Student: The target is a DUF6455 family protein from Tateyamaria sp., with this sequence: MTTNRLKLFAGIVDQMAHTRGVDLEQAALRGDISTDDISDLVLRCAECTQTQTCQNWLVDQVGTVSDTPRYCRNAHAFRALALASARDT

The starting binder is: NNHLSMAELLRRIFSDLESYIKAGDADSAIRLFREYPFLGRPFRVIVFILGSDTEASKKVLKEIDEAQ

Tutor: All the structures and binding effects we discuss come from calculation rather than experiment.

Student: What happens with p.Asn1Met, p.Phe38Leu and p.Phe48Gln together?

Tutor: Predicted affinity falls. In the starting binder, loop residue Phe38 rests against the target's Thr3, Leu6 and Lys7, Phe48 meets the target's Leu29, and Asn1 has no stable partner. Losing aromatic surface may hurt, but the variant cannot be placed reliably and no swap is isolated. The starting design remains our baseline.

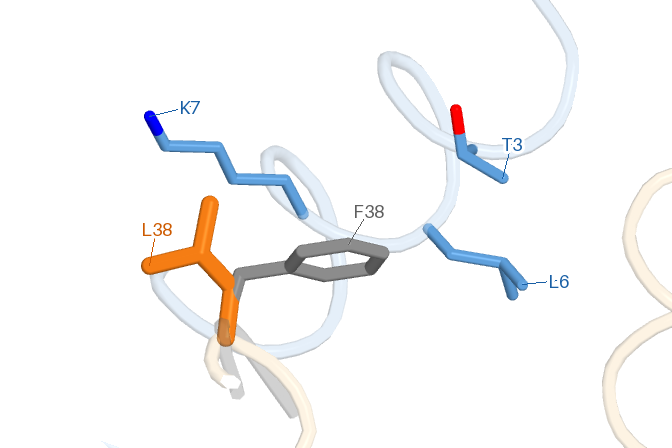
The p.Phe38Leu swap overlaid on the baseline pose, with the old side chain gray, the new one orange, and target Thr3, Leu6 and Lys7 blue. Each close-up shows one of several predicted models, with close polar atoms joined by dashes; some don't hold up in repeat predictions, and the text doesn't count them.

Student: And p.Pro42Leu, in the binder's third helix?

Tutor: Predicted binding is much stronger. Proline touches the target's Ala10, while leucine also reaches Ile38. It probably fills this nonpolar space better, and restoring a backbone NH may steady the helix. Although binder Arg41 loses its salt bridge to target Glu25, and binder Leu50 eases off target Thr35, this becomes the baseline.

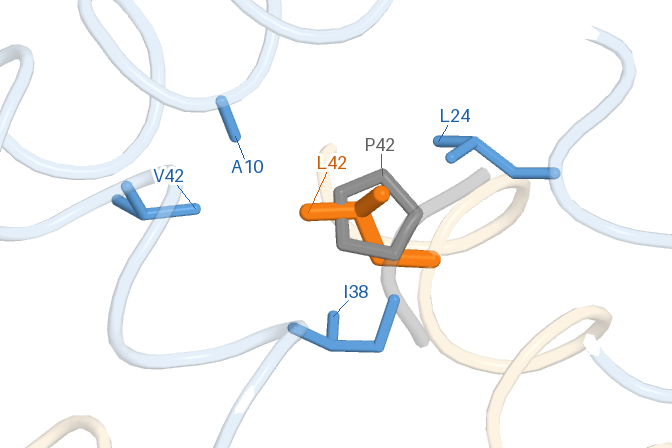
The p.Pro42Leu swap near target Ala10, Leu24, Ile38 and Val42.

Student: What about p.Val45Thr, a turn further along?

Tutor: It is predicted to weaken binding. Threonine keeps valine's contacts with the target's Leu24 and Ile38 and adds Glu25. A hydroxyl beside nonpolar side chains may cost something in this setting, though the contacts alone show no loss. Valine stays.

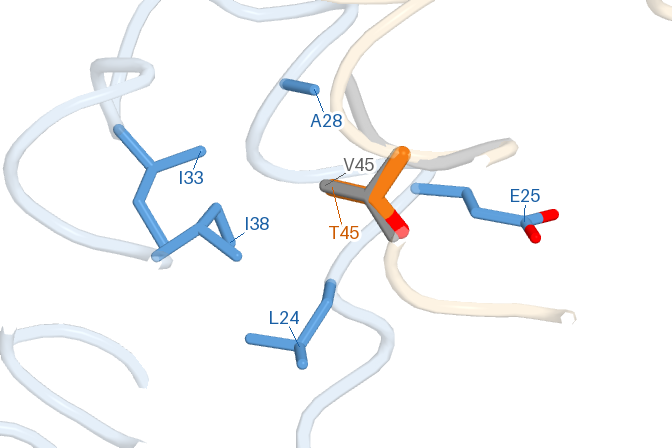
The p.Val45Thr swap with target Leu24, Glu25, Ala28, Ile33 and Ile38.

Student: How does p.Leu42Ala fare?

Tutor: Predicted affinity falls sharply, and no dependable pose emerges. A methyl group presumably cannot replace leucine's bridge between the target's Ala10 and Ile38, on which this baseline seems to rely. We keep leucine.

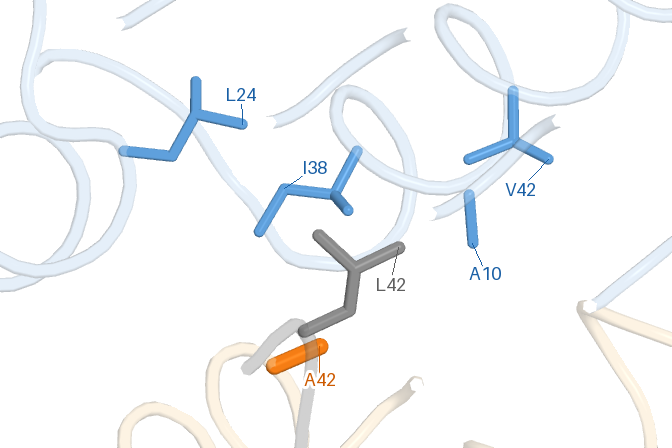
The p.Leu42Ala swap near target Ala10, Leu24, Ile38 and Val42.

Student: Suppose we combine p.Ala7Glu, p.Leu10Arg and p.Leu42Ile?

Tutor: The calculation strongly disfavors that, leaving the pose uncertain. In the baseline's first helix, Ala7 touches the target's Leu43, and Leu10 nestles among its Leu6, Ser39, Val42 and Leu43. Bringing charges into that largely hydrophobic patch could be costly, but so could moving the branch point at binder position 42. None is kept.

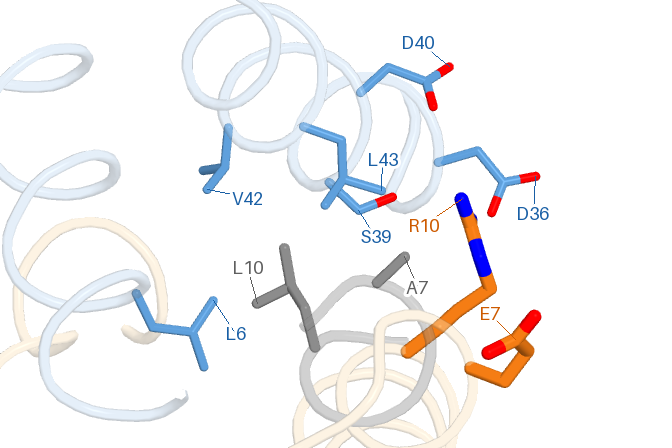
The p.Leu10Arg and p.Ala7Glu swaps overlaid on the baseline pose, near target Leu6, Ser39, Val42 and Leu43.

Student: What do p.Phe14Leu and p.Arg44Leu do?

Tutor: They are predicted to diminish binding greatly. Binder Phe14, in the first helix, covers the target's Ile38 and Ser39, while Arg44, in the third, forms a salt bridge with its Glu25. Leucine offers neither a broad ring nor a charge. Either loss might matter, and the new pose is too uncertain to interpret. The baseline holds.

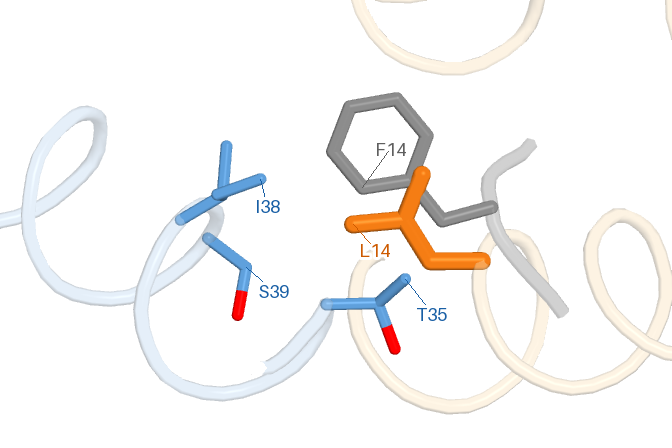
The p.Phe14Leu swap beside target Thr35, Ile38 and Ser39.

Student: And p.Phe14Glu alone?

Tutor: Predicted binding is far weaker, again without a trustworthy pose. This time position 14 is isolated. The likely cost is replacing a ring that shields the target's Ile38 with a carboxylate that prefers water. Phe14 stays.

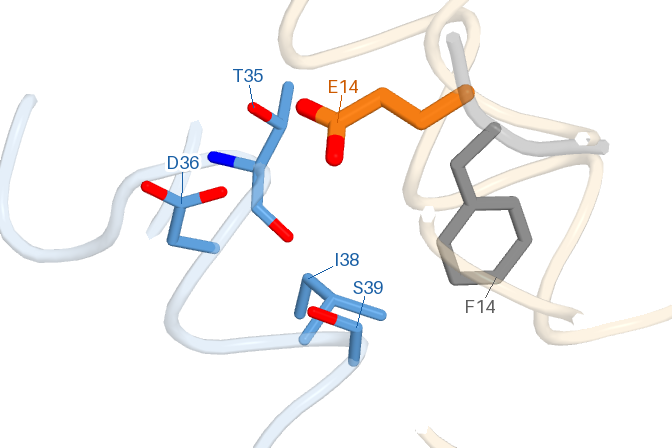
The p.Phe14Glu swap overlaid on the baseline pose, near target Thr35, Asp36, Ile38 and Ser39.

Student: What comes of p.Ile46Leu, in the third helix?

Tutor: Predicted affinity falls. Both isomers contact the target's Thr35 and Ile38. Elsewhere, binder Phe14 and Leu50 settle against Thr35, while binder Leu10 loses target Ser39. Perhaps the different branching nudges the helices into a poorer fit. We retain isoleucine.

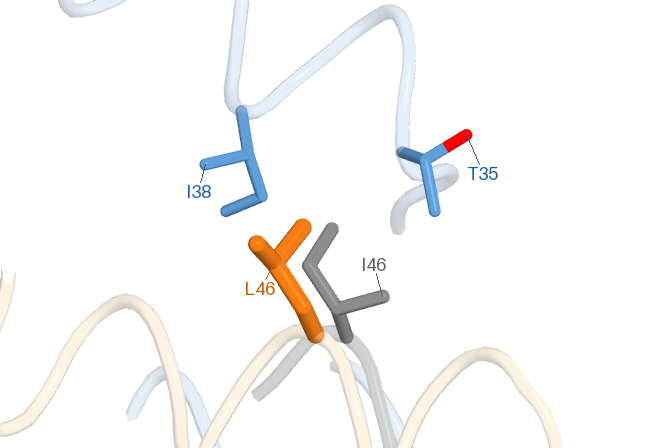
The p.Ile46Leu swap against target Thr35 and Ile38.

Student: How about p.Arg44Asp, p.Phe48Lys and p.Leu50Phe?

Tutor: That set is heavily disfavored by the calculation and has no reliable placement. Aspartate would put a negative charge where arginine pairs with the target's Glu25. Lysine replaces a ring lying on the target's Glu25 and Leu29, while the original Leu50 only grazes its Thr35. Repulsion is plausible but unproven, and all three swaps are dropped.

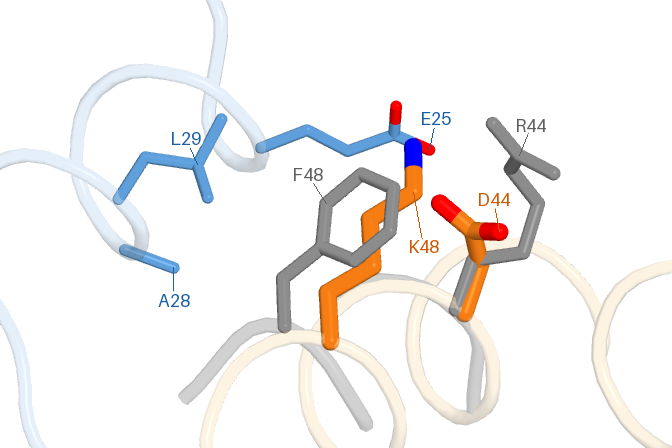
The p.Phe48Lys and p.Arg44Asp swaps overlaid on the baseline pose, near target Glu25, Ala28 and Leu29.

Student: What is the effect of p.Ile49Leu?

Tutor: It is predicted to weaken binding markedly. Late in the third helix, Ile49 fits against the target's Ala28, Ile33, Ser34 and Thr35. Leucine misses Ile33, and binder Phe14 picks up Thr35. This suggests that shape matters here beyond hydrophobicity, so Ile49 remains.

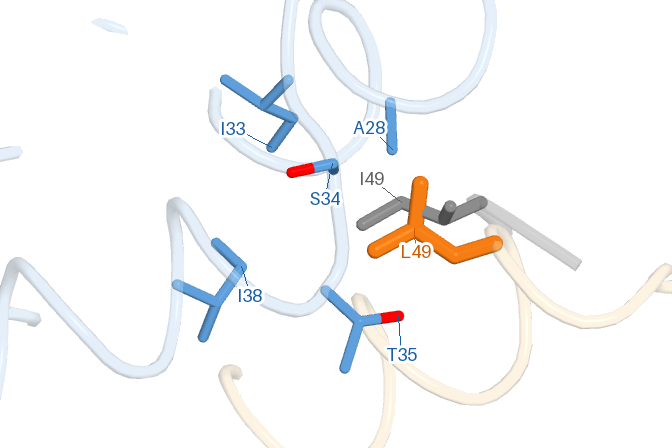
The p.Ile49Leu swap among target Ala28, Ile33, Ser34, Thr35 and Ile38.

Student: And p.Phe14His with p.Ile49Tyr?

Tutor: Predicted binding is weaker. Tyrosine hydrogen-bonds to the backbone of the target's Ala28 and Ile33 and reaches Leu29, but no longer packs against Ile33 or Ser34. Histidine leaves the target's Ile38 and Ser39 for Thr35. Other contacts shift too, with binder Leu42 losing target Ala10. The new hydrogen bonds apparently do not repay the rearrangement, and neither swap is kept.

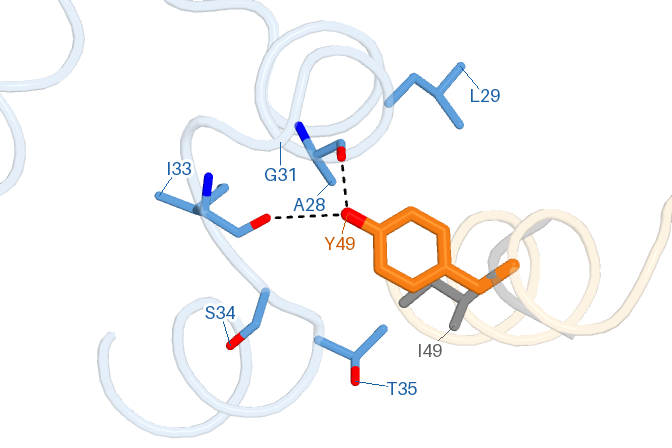
The p.Ile49Tyr swap, with the old binder overlaid on the new pose, near target Ala28, Leu29, Ile33 and Thr35.

Student: What about p.Leu9Lys with p.Ile49Phe?

Tutor: Predicted affinity drops steeply. In the first helix, lysine keeps leucine's contact with the target's Leu6 but trades Thr2 for a hydrogen bond to Thr3. Phenylalanine retains the target's Ile33 and Ser34 while losing Ala28 and Thr35. That fits a site shaped for isoleucine, though lysine may share the blame. The baseline is unchanged.

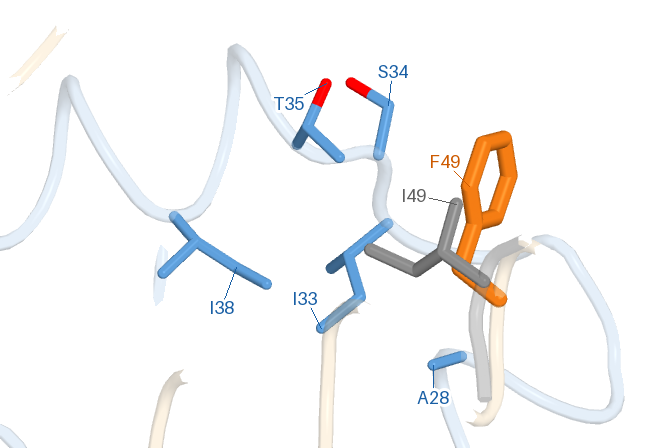
The p.Ile49Phe swap among target Ala28, Ile33, Ser34, Thr35 and Ile38.

Student: Suppose p.Ala7Pro accompanies p.Val45Thr?

Tutor: The pair is predicted to boost binding and becomes the baseline. Pro7 touches the target's Leu43 as alanine does, Thr45 keeps valine's partners Leu24 and Ile38, and binder Arg41 loses its salt bridge to target Asp14. Since Thr45 alone is disfavored, proline makes the difference. The contacts do not say why, but proline often suits a helix's first turn, where this one sits.

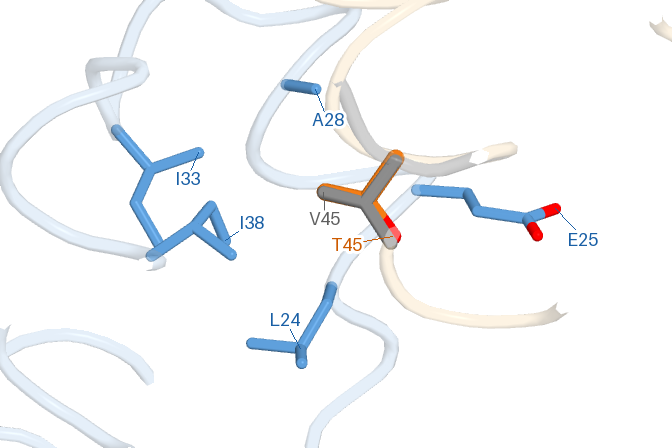
The p.Val45Thr swap with target Leu24, Glu25, Ala28, Ile33 and Ile38.

Student: Then what do p.Pro7Tyr and p.Leu10Asn do?

Tutor: Predicted affinity is essentially unchanged. Tyrosine still meets the target's Leu43. Asparagine keeps leucine's contacts with target Leu6, Val42 and Leu43 and hydrogen-bonds to Ser39, while binder Glu18 gains a hydrogen bond to target Thr35. These bonds may offset the lost hydrophobic surface. Pro7 and Leu10 stay.

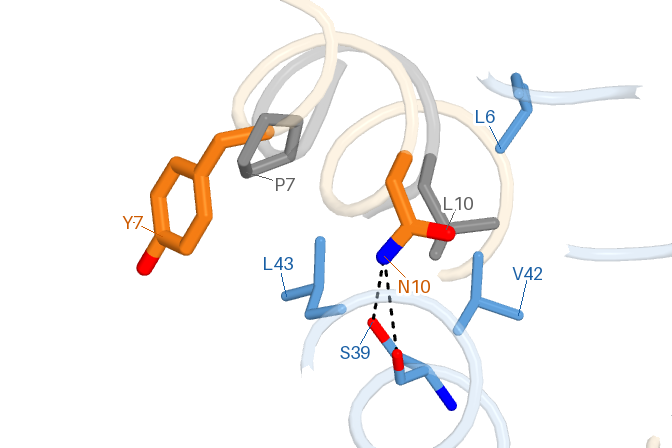
The p.Leu10Asn and p.Pro7Tyr swaps near target Leu6, Ser39, Val42 and Leu43.

Student: And p.Arg44Lys?

Tutor: Predicted binding is about the same. Lysine preserves the salt bridge to the target's Glu25, and binder Arg41 regains its own with target Asp14. Either positive side chain seems adequate at position 44, and the baseline keeps arginine.

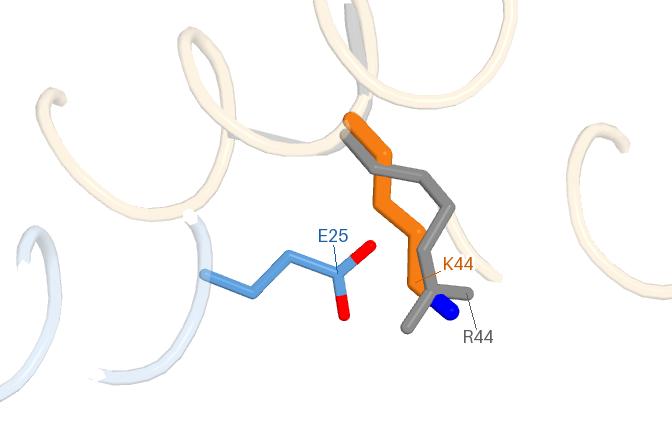
The p.Arg44Lys swap opposite target Glu25.

Student: What happens with p.Leu42Ala, p.Phe48Val and p.Ser52Pro?

Tutor: The calculation favors this variant, which becomes the baseline. Val48 keeps phenylalanine's contacts with the target's Glu25 and Leu29 and adds Ala28. Pro52, in a loop, only brushes target Leu29, as serine does. Ala42 loses target Ala10 and scarcely reaches Ile38. Given the large predicted penalty for Ala42 earlier, the accompanying swaps, or the inherited Pro7 and Thr45, may let the helix sit differently. No single swap can take the credit.

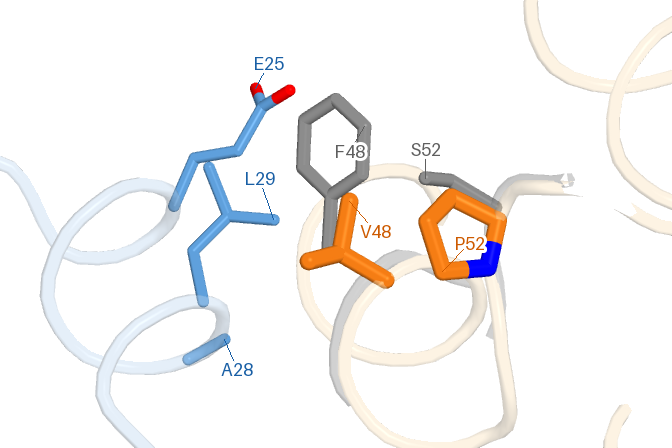
The p.Phe48Val and p.Ser52Pro swaps near target Glu25, Ala28 and Leu29.

Student: How about p.Ser5Ala, p.Leu39Tyr and p.Ala42Val?

Tutor: They are predicted to diminish binding substantially. Ala5 loses serine's faint contact with the target's Thr2. In the loop before the third helix, Tyr39 leaves leucine's partner, target Leu6, for Lys7 and Ala10, and Val42 also meets Ala10. Crowding there is possible, but the contacts do not settle the cause. None is carried forward.

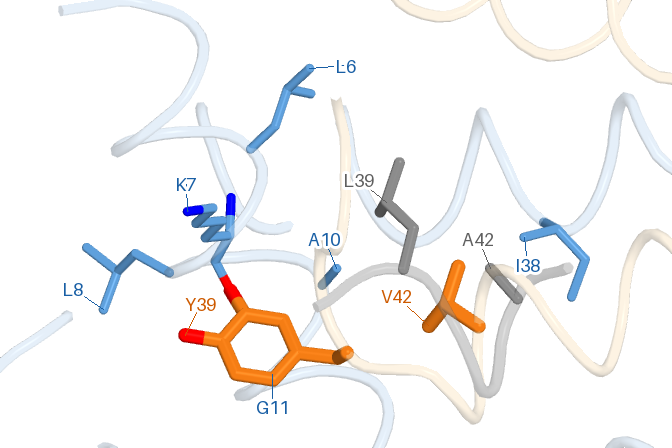
The p.Leu39Tyr and p.Ala42Val swaps near target Leu6, Lys7, Ala10 and Ile38.

Student: Which design comes out best overall?

Tutor: The one carrying p.Ala7Pro, p.Pro42Ala, p.Val45Thr, p.Phe48Val and p.Ser52Pro relative to the start. Its modelled interface is confident, and its predicted binding is far stronger than the starting binder's. Its sequence is: NNHLSMPELLRRIFSDLESYIKAGDADSAIRLFREYPFLGRAFRTIVVILGPDTEASKKVLKEIDEAQ

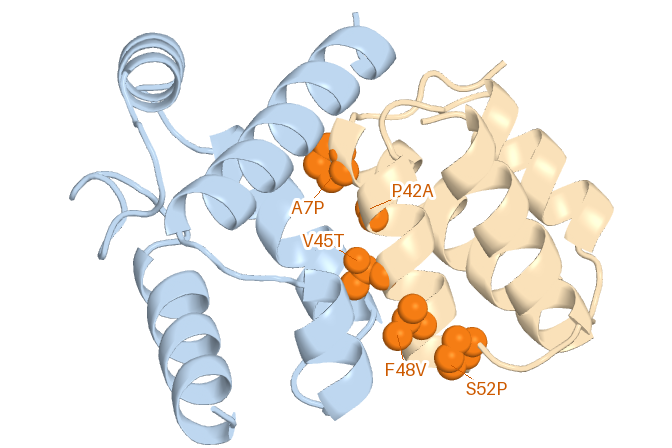
The final complex, with the target pale blue, the binder pale orange, and side chains that differ from the start as orange spheres.

Student: So what does this target want from a binder?

Tutor: The predictions favor well-shaped, mostly nonpolar packing from two helices and a loop. Binder Met6, Leu9, Leu10, Phe38 and Leu39 gather around the target's Leu6, with Pro7 and Leu10 covering its Leu43. Asparagine is tolerated at binder position 10, at least alongside Tyr7. The calculation prefers phenylalanine at 14, over target Ile38 and Ser39, and isoleucine at both 46 and 49, along the target's stretch from Ala28 to Ile38. Position 44 is well served by arginine or lysine facing target Glu25.

Binder positions 42, 45 and 48 seem to depend on context. Leucine at 42 is favored early, yet the best combination has compact alanine, threonine and valine at these sites, together with prolines at 7 and 52.

The predictions argue against a negative charge at 14, leucine at 46 or 49 and, less certainly, rings at 49, charges at 7 and 10, or losing the positive charge at 44. Extra hydrogen bonds alone do not ensure stronger predicted binding.